Side-chain swaps in a nanobody designed against an XRE family regulator

A phenylalanine, the only one in the target's sequence, sits in a helical stretch near the end of the chain, among the largely hydrophobic residues that form the binding site. The target is an XRE family transcriptional regulator from Selenomonadaceae, possibly a single domain of it, and the binder is a 120-residue nanobody. All structures and outcomes here come from a structure prediction model, and real binding may differ.

Target sequence: MINVNKLKGKIVENGLSVADVAKAIGIGTASLYRKMNGKDETMYVKDAYAIGQLLHLTTEEMNAIFLPLISQI

Starting nanobody: QVQLQESGGGLVQPGGSLRLSCAASGSLDIILLMGWYRQTPGNQRELVATIIIFLGIRYADSLKGRFTISRENAENTVYLQMNSLKPEDTAIYYCKYVEVDDDNEKLTYWGQGTQVTVSS

The two are predicted to dock like this:
């Protein structure tokens, strides 16, 4: 499960809403909420990458938010 | 179909330096890992250095400070700068890429290897 609170904090810091992020990465707002909360949808590495690019996240911030996606490399 | 090609190996005197590069031919999706491993006859491939998406750079403990891994951000090319080379560094050096596709499936690629020989 990703760090949803830190992700939401970064979204707000960038002046965006979850809906804005969903639109920018090409998915539905409900789908992004389900991916963020781990309900019935998986946050894929491509989703995390797209979000990180949109929000200009550092490697450290990406790790802090999305660690479970990369823990088994 | 992706193929990896190493270059920059060769023969060098102790204390010398080499710079290895690895280029991917073909299209890759998202690269989770780019890195270097090395192998001597009769032994398993051992970690030298890797760059892992969202996590950063790792080195084998014994090589920290002598070897530096880097990448070009806009290209799928990884480099290994090897300084202060010792005879113990003689090995075949392999690059490794791990990608994730649109279905979140991991695919591993290895290069064919480049010989590094450090001799007096």
């Amino acid at each position: 499960m990703i760090n949803v609170n830190k992700l939401k904090g970064k979204i707000v810091e960038n002046g965006l809403s979850v809906a804005d992020v969903a639109k920018a990465i090409g998915i539905g707002t409900a789908s992004l909420y389900r991916k963020m909360n781990g309900k019935d949808e998986t946050m894929y590495v491509k989703d995390a990458y797209a979000i990180g690019q949109l929000l200009h996240l550092t490697t450290e911030e990406m790790n802090a938010i999305f660690l479970p996606l990369i823990s088994q490399i | 179909q992706v193929q990896l090609q190493e270059s920059g190996g060769g023969l060098v005197q102790p204390g010398g330096s080499l710079r290895l590069s690895c280029a991917a031919s073909g299209s890759l999706d998202i690269i989770l890992l780019m890195g270097w491993y090395r192998q001597t006859p009769g032994n398993q491939r051992e970690l030298v250095a890797t760059i892992i998406i969202f996590l950063g750079i790792r080195y084998a403990d014994s090589l920290k400070g002598r070897f530096t891994i880097s990448r070009e951000n806009a290209e799928n090319t990884v480099y290994l700068q090897m300084n202060s080379l010792k005879p113990e560094d003689t090995a075949i050096y392999y690059c490794k890429y791990v990608e994730v596709d649109d279905d979140n499936e991991k695919l591993t690629y290895w290069g064919q290897g480049t010989q590094v020989t450090v001799s007096s």

Residues are numbered sequentially along each chain, without an antibody numbering scheme. At the start, the binder's CDR1 lays Ile30 against target Val45, Lys46 and Tyr49, Leu32 against Val45 and Ile73, and Leu33 against Ile73. In CDR2, Ile53 meets target Tyr49, while Phe54 reaches target Ala48, Met62, Ile70 and the lone phenylalanine, Phe66. In CDR3, Val100 touches target Val45, and Asn104 lies against target Tyr44 and hydrogen bonds to the backbone of Val45. Each trial applies one or more swaps to the best design so far, called the parent, and is compared with it.

Trial 1 models I30W/L32V/I52L/L55V, which appears to impair binding. The swaps enlarge one CDR1 contact, shorten another, and alter two CDR2 residues that only graze the target. The variant cannot be placed reliably, so its contacts are unknown. Tryptophan may crowd target Lys46 and Tyr49, or valine at 32 may fall short of Val45 and Ile73, but no single swap can be blamed. The starting design remains the parent.

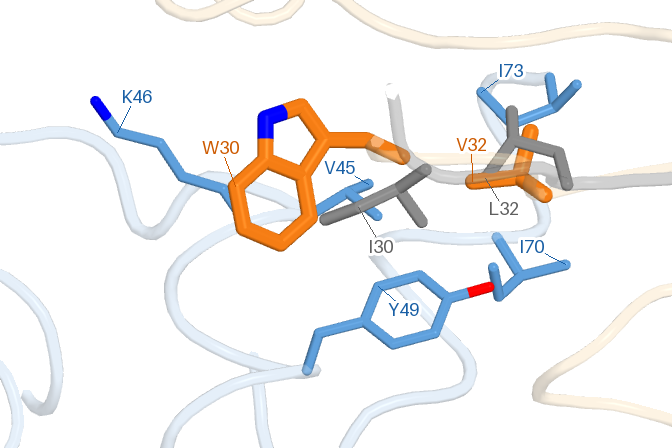
I30W and L32V near target Val45, Lys46, Tyr49, Ile70 and Ile73, with old side chains in gray, new ones in orange and target residues in blue. These views use one predicted model apiece and draw its polar contacts as dashes; the description keeps to bonds found in a majority of the models.

In trial 2, F54W is predicted to boost binding greatly. Like the phenylalanine, the tryptophan lies against target Met62, Phe66 and Ile70. It gives up Ala48 but adds contact with Asn63, to which its backbone also hydrogen bonds, and binder Ile53 now reaches target Ile70. The broader indole ring probably covers this hydrophobic patch more fully. F54W is carried forward.

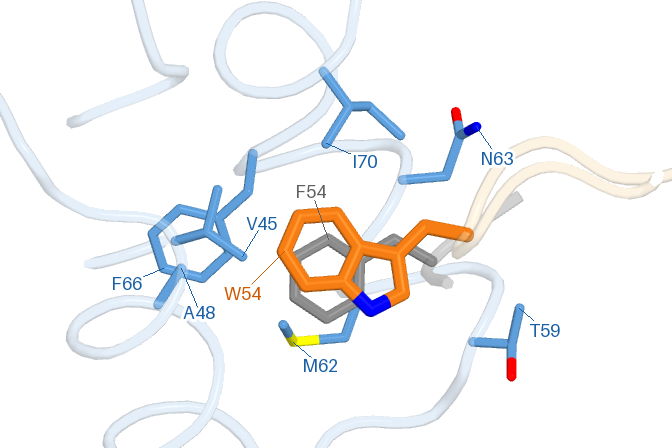
F54W among target residues including Met62, Asn63, Phe66 and Ile70.

Carrying L55G, the binder of trial 3 is expected to attach less firmly. Leu55 in CDR2 brushes target Asn63, Leu67 and Ile70; glycine loses Leu67, although binder Ile53 regains target Tyr49. Even light hydrophobic cover may be useful here, and glycine could also make the loop beside Trp54 more flexible. The parent is unchanged.

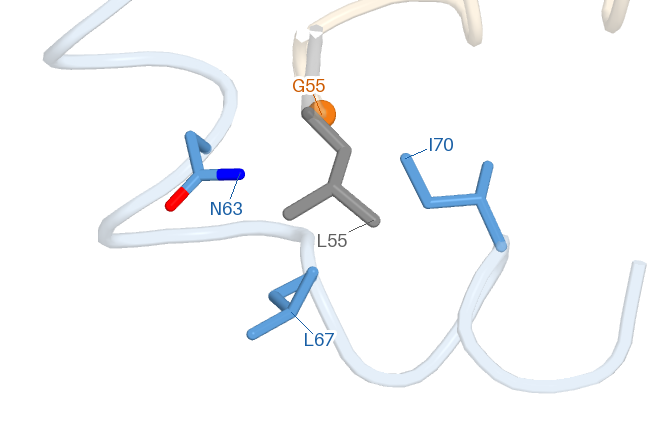
L55G with target Asn63, Leu67 and Ile70.

In trial 4, the modeled grip of the I53Y variant loosens sharply. The parent's Ile53 rests against target Ile70, whereas the tyrosine variant finds no dependable binding arrangement. A long, rigid ring with a hydroxyl may not fit where a compact aliphatic group does. The swap is dropped.

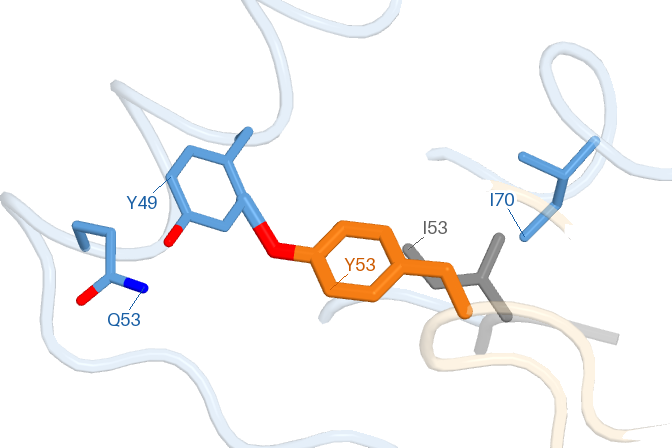
I53Y with target Tyr49, Gln53 and Ile70.

For N104V, in trial 5, predicted binding is far down. Asn104 in CDR3 lies against target Tyr44 and hydrogen bonds to the backbone of Val45, and with valine the model cannot settle on a complex. Valine's side chain cannot form hydrogen bonds, so the result suggests that this edge of the site needs a polar partner. Asn104 stays.

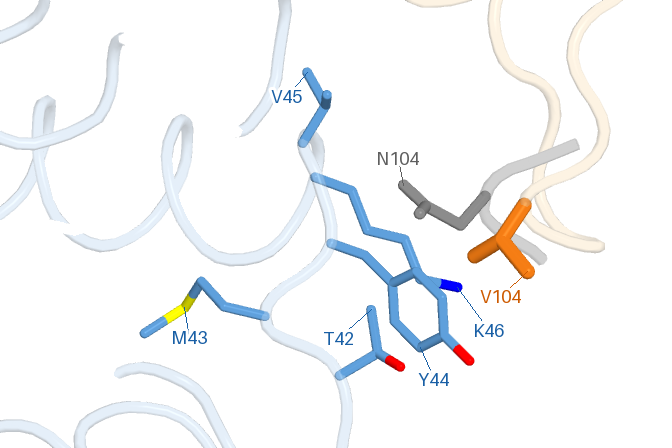
N104V beside the target segment from Thr42 to Lys46.

Trial 6 models W54H, which appears to impair binding severely. Trp54 covers target Met62, Asn63, Phe66 and Ile70, while the histidine variant has no trustworthy placement. Histidine is smaller and more polar than either phenylalanine or tryptophan, so the patch seems to call for hydrophobic area as well as a ring. The parent keeps Trp54.

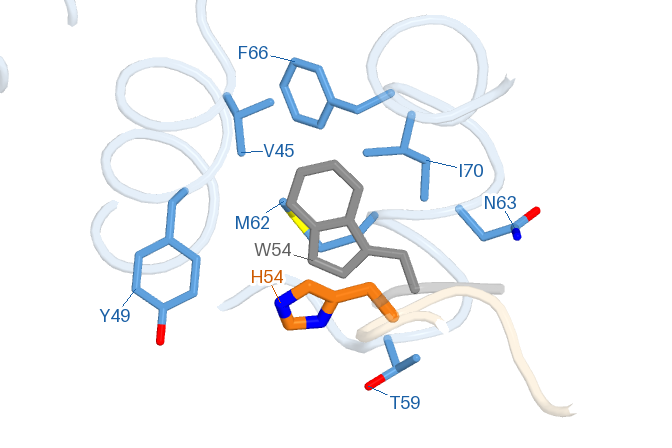
W54H, laid onto the earlier design's pose, with target residues including Met62, Asn63, Phe66 and Ile70.

In trial 7, D102S is predicted to be about neutral. Asp102 in CDR3 touches target Lys46 and hydrogen bonds to it through the binder's backbone. Serine loses the close contact but keeps the bond, which needs no particular side chain and may be why little changes. The swap is not adopted here.

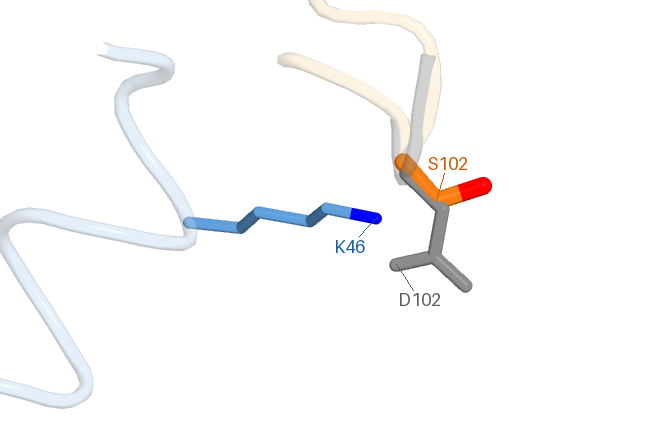
D102S with target Lys46.

Carrying I30L, the binder of trial 8 is expected to attach more firmly. Leucine keeps the CDR1 contacts with target Lys46 and Tyr49 but leaves Val45, as does binder Leu32. Binder Asp29 and Asp102 now form salt bridges with Lys46, with Asp102 giving up its earlier contact and backbone bond. Moving the side-chain branch outward may let the acidic groups settle around the lysine. I30L joins the parent.

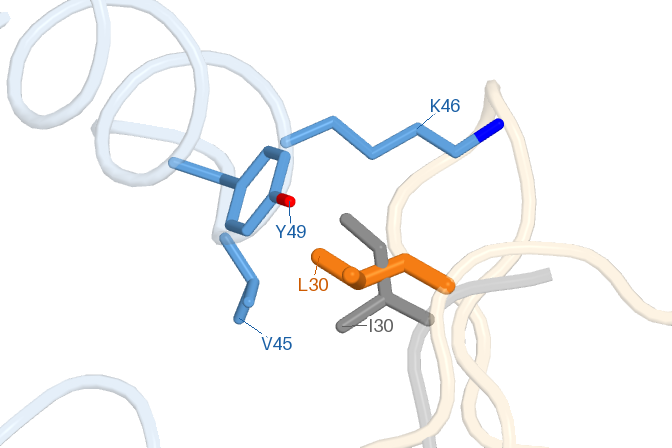
I30L with target Val45, Lys46 and Tyr49.

In trial 9, the modeled grip of the I53L variant loosens. Isoleucine sits snugly against target Ile70, but leucine only skims it, and a new contact between binder Trp54 and target Ala48 does not make up the difference. The two side chains are the same size, so shape probably matters, with branching near the backbone suiting this position. Ile53 stays.

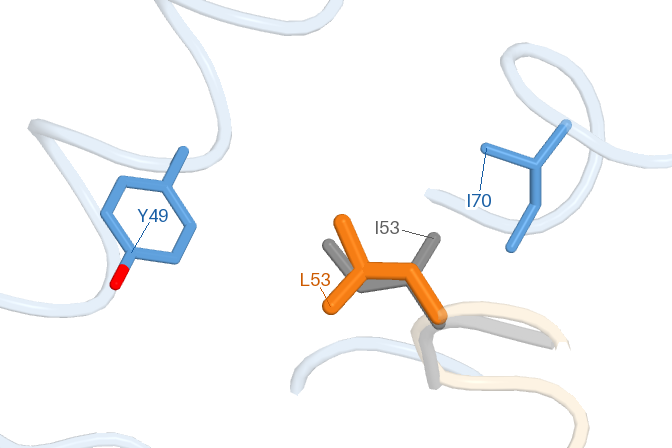
I53L with target Tyr49 and Ile70.

For D29S/W54F/L55G/R58E, in trial 10, predicted binding is far down. The swaps remove the charge that pairs binder Asp29 with target Lys46, shrink the ring at 54, and strip away Leu55, which now rests against target Leu67 and Ile70. Binder Arg58 has no consistent target contact. No reliable complex emerges. Earlier trials argue against both W54F and L55G, but the share of each swap is unknown, and none is kept.

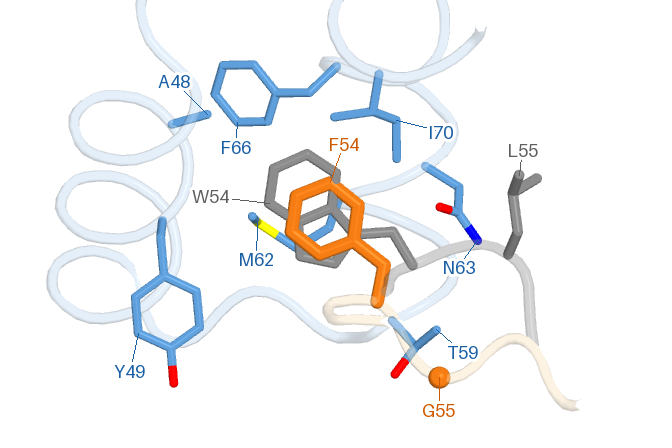
W54F and L55G with target residues including Tyr49, Met62, Asn63, Phe66 and Ile70.

Trial 11 models L55G alone, now alongside Leu30, and it again appears to impair binding. Leucine's contacts with target Leu67 and Ile70 give way to a faint approach to Asn63 and Ile70. Binder Leu32 gains target Val45 and binder Ile52 gains Ile70, but these apparently do not replace the lost cover. The parent is unchanged.

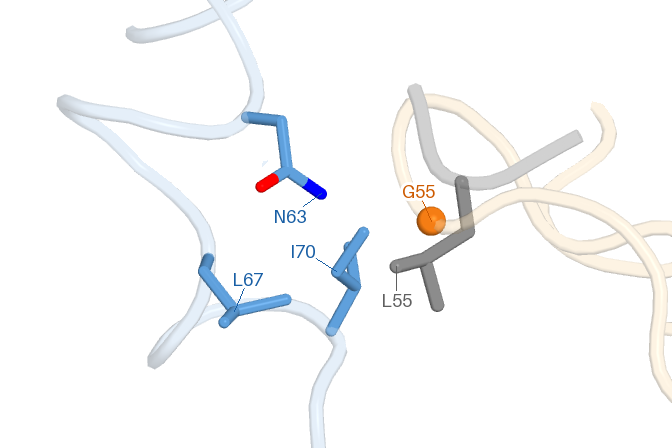
L55G with target Asn63, Leu67 and Ile70.

In trial 12, L107I is predicted to be about neutral. Neither side chain at this CDR3 position keeps steady contact with the target, as fits a conservative swap with little effect. Binder Trp54 picks up target Val45 without evident benefit. Leu107 stays.

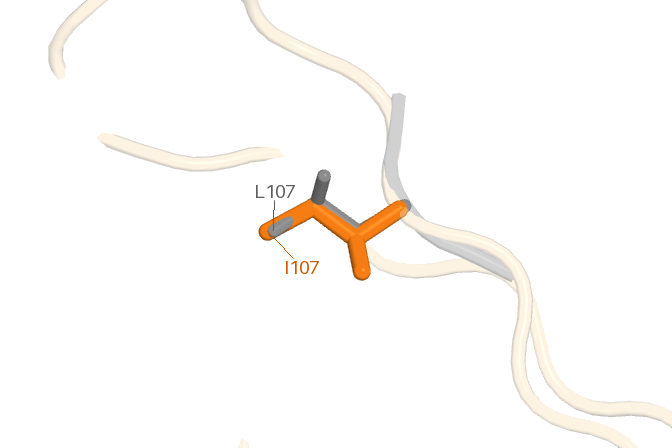
L107I, with no target residue close enough to be drawn.

Carrying I31V/L55G/D102S/K106Y, the binder of trial 13 is expected to attach more firmly. In CDR3, Lys106 touches only target Ile73, whereas tyrosine spans Val45 and Ile73 and hydrogen bonds to the backbone of Leu69. A ring bearing a hydroxyl is a plausible match for hydrophobic side chains beside an accessible backbone. Binder position 31 stays off the interface, Gly55 leaves target Leu67 and Ile70 and grazes Thr59, and Ser102 only brushes target Tyr44 and Lys46.

The surrounding contacts also rearrange. Both salt bridges to target Lys46 disappear, as does the backbone bond from binder Trp54 to Asn63. Binder Ile53 moves from target Ile70 to Tyr49, while binder Ile52 gains Ile70 and Leu32 gains Val45. On their own in earlier parents, L55G was unfavorable and D102S neutral, but neither K106Y nor I31V is tested alone, so the gain belongs to the set. All four swaps are carried forward.

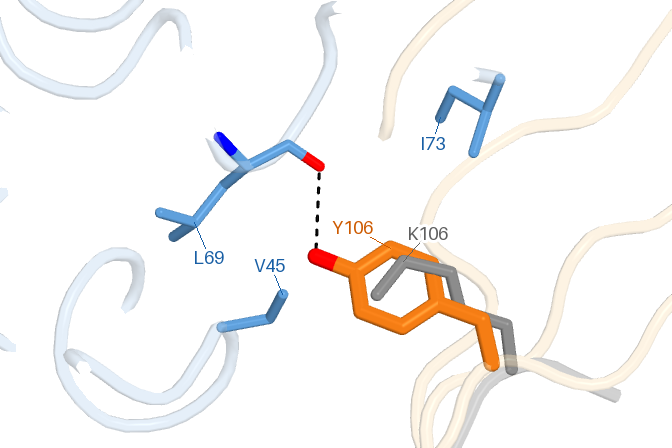
K106Y with target Val45, Leu69 and Ile73.

In trial 14, the modeled grip of the I53W variant loosens sharply. Tryptophan touches target Tyr49 just as isoleucine does, so the contacts do not explain the drop. Together with I53Y, it suggests that this position accommodates large rings poorly. The swap is dropped.

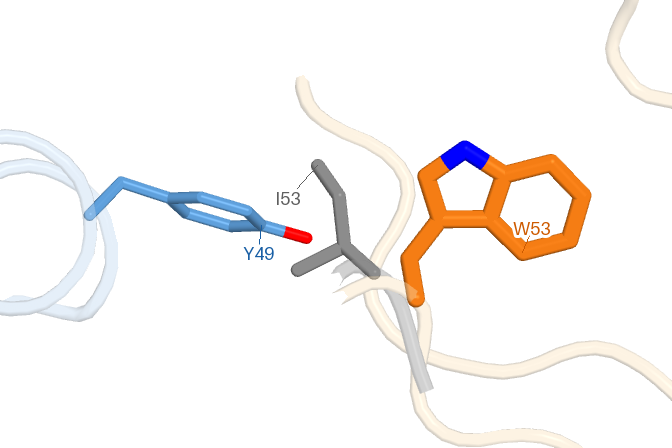
I53W with target Tyr49.

For I53S, in trial 15, predicted binding is far down. Serine loses isoleucine's contact with target Tyr49 and finds no lasting replacement, presumably because it is too short and polar. With smaller, larger and differently branched residues all faring worse, position 53 seems to need a close hydrophobic fit. Ile53 stays.

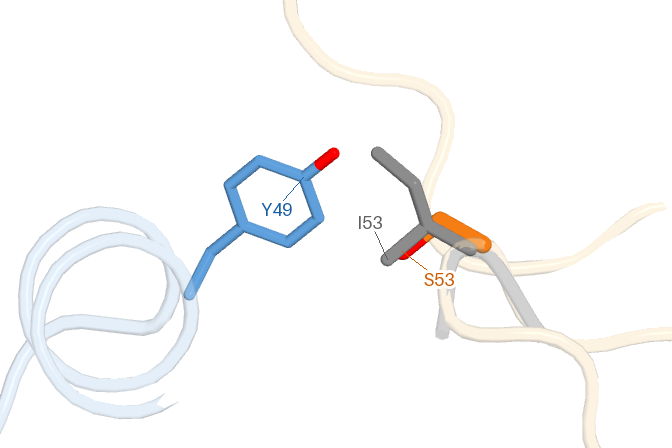
I53S with target Tyr49.

Trial 16 models L32F, which appears to impair binding. Phenylalanine keeps leucine's contacts with target Val45, Ile70 and Ile73 and adds Leu69, but binder Tyr106 loses its hydrogen bond to the Leu69 backbone. The ring may intrude on the space the tyrosine needs, so the added contact brings no net gain. Leu32 stays.

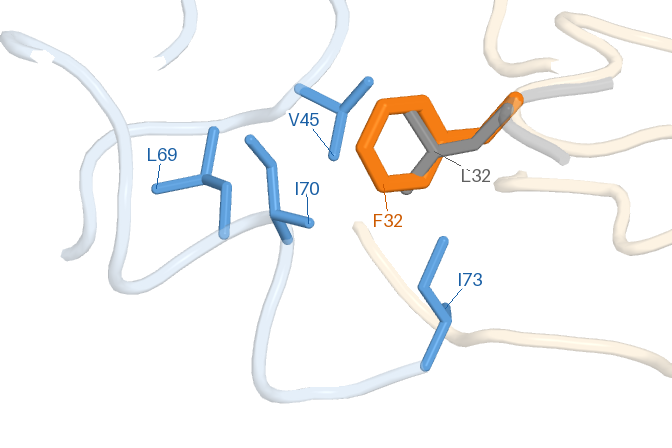
L32F with target Val45, Leu69, Ile70 and Ile73.

In trial 17, L33Y is predicted to compromise binding severely. Both side chains at this CDR1 position touch target Ile73, yet binder Tyr106 loses its contact with target Val45 and its bond to the Leu69 backbone. As with L32F, added bulk in CDR1 seems to disturb the CDR3 tyrosine. The swap is dropped.

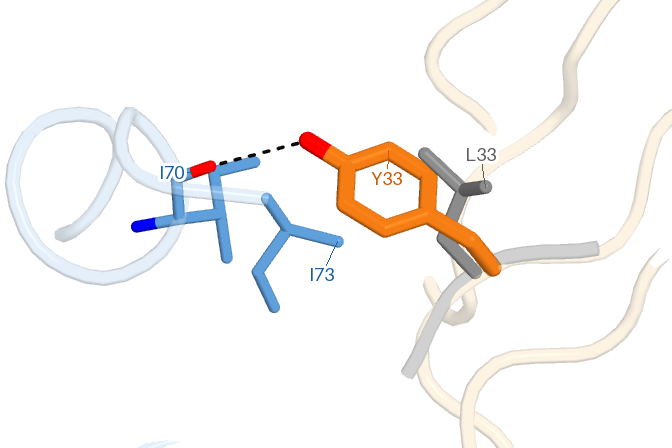
L33Y with target Ile70 and Ile73.

Carrying M34S, the binder of trial 18 is expected to attach far less firmly. Neither residue makes steady target contact, but the nanobody shifts on the site. Binder Leu30 loses target Tyr49 and Leu32 loses Ile70 and Ile73, while binder Ile52 gains Val45 and Ile73 and Trp54 gains Ala48. Methionine here commonly points into the nanobody core, so serine may leave CDR1 poorly supported. Met34 stays.

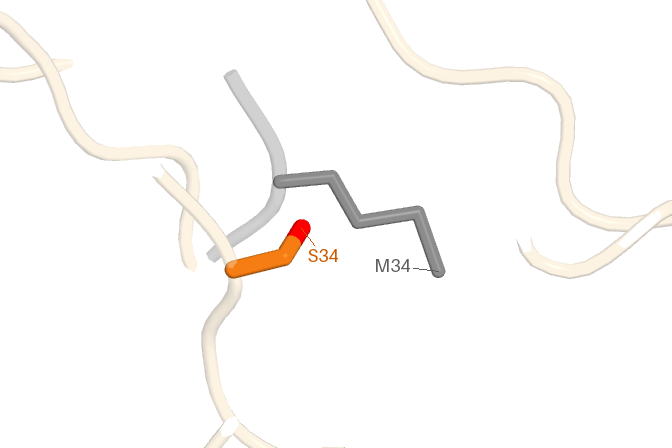
M34S, with no target residue close enough to be drawn.

The best design overall is that of trial 13, which differs from the start by I30L/I31V/F54W/L55G/D102S/K106Y. It is predicted to bind far better than the starting nanobody, and its interface is modeled with confidence.

Final nanobody: QVQLQESGGGLVQPGGSLRLSCAASGSLDLVLLMGWYRQTPGNQRELVATIIIWGGIRYADSLKGRFTISRENAENTVYLQMNSLKPEDTAIYYCKYVEVDSDNEYLTYWGQGTQVTVSS

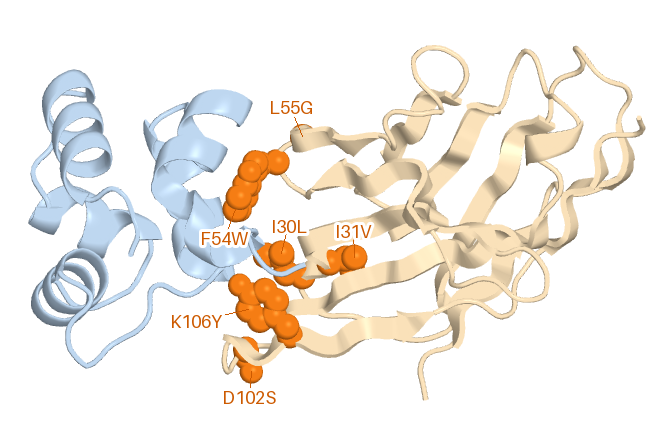
The whole final complex, with the target in pale blue, the binder in pale orange and the side chains that differ from the start as orange spheres.

For this target, the predictions favor closely fitted hydrophobic side chains supported by hydrogen bonds. They favor tryptophan at binder position 54, covering target Met62, Phe66 and Ile70 and, in the final model, hydrogen bonding to Asn63 and through its backbone to Thr59. They prefer isoleucine at 53 against target Tyr49, and leucine at 30 against Lys46 and Tyr49. Binder Leu32, Leu33, Ile52, Val98 and Val100 provide aliphatic cover across target Val45, Ile70 and Ile73. Binder Asn104 and Tyr106 hydrogen bond to the target backbone at Val45 and Leu69 respectively, although the tyrosine's own contribution is not isolated. Salt bridges to target Lys46 appear dispensable in the final design.

The predictions disfavor a small polar ring at binder position 54, every tested replacement for Ile53, aromatic bulk at 32 or 33, valine in place of Asn104, and serine in place of Met34. Glycine at 55 is also disfavored on its own, so its presence in the final design is no reason to copy it.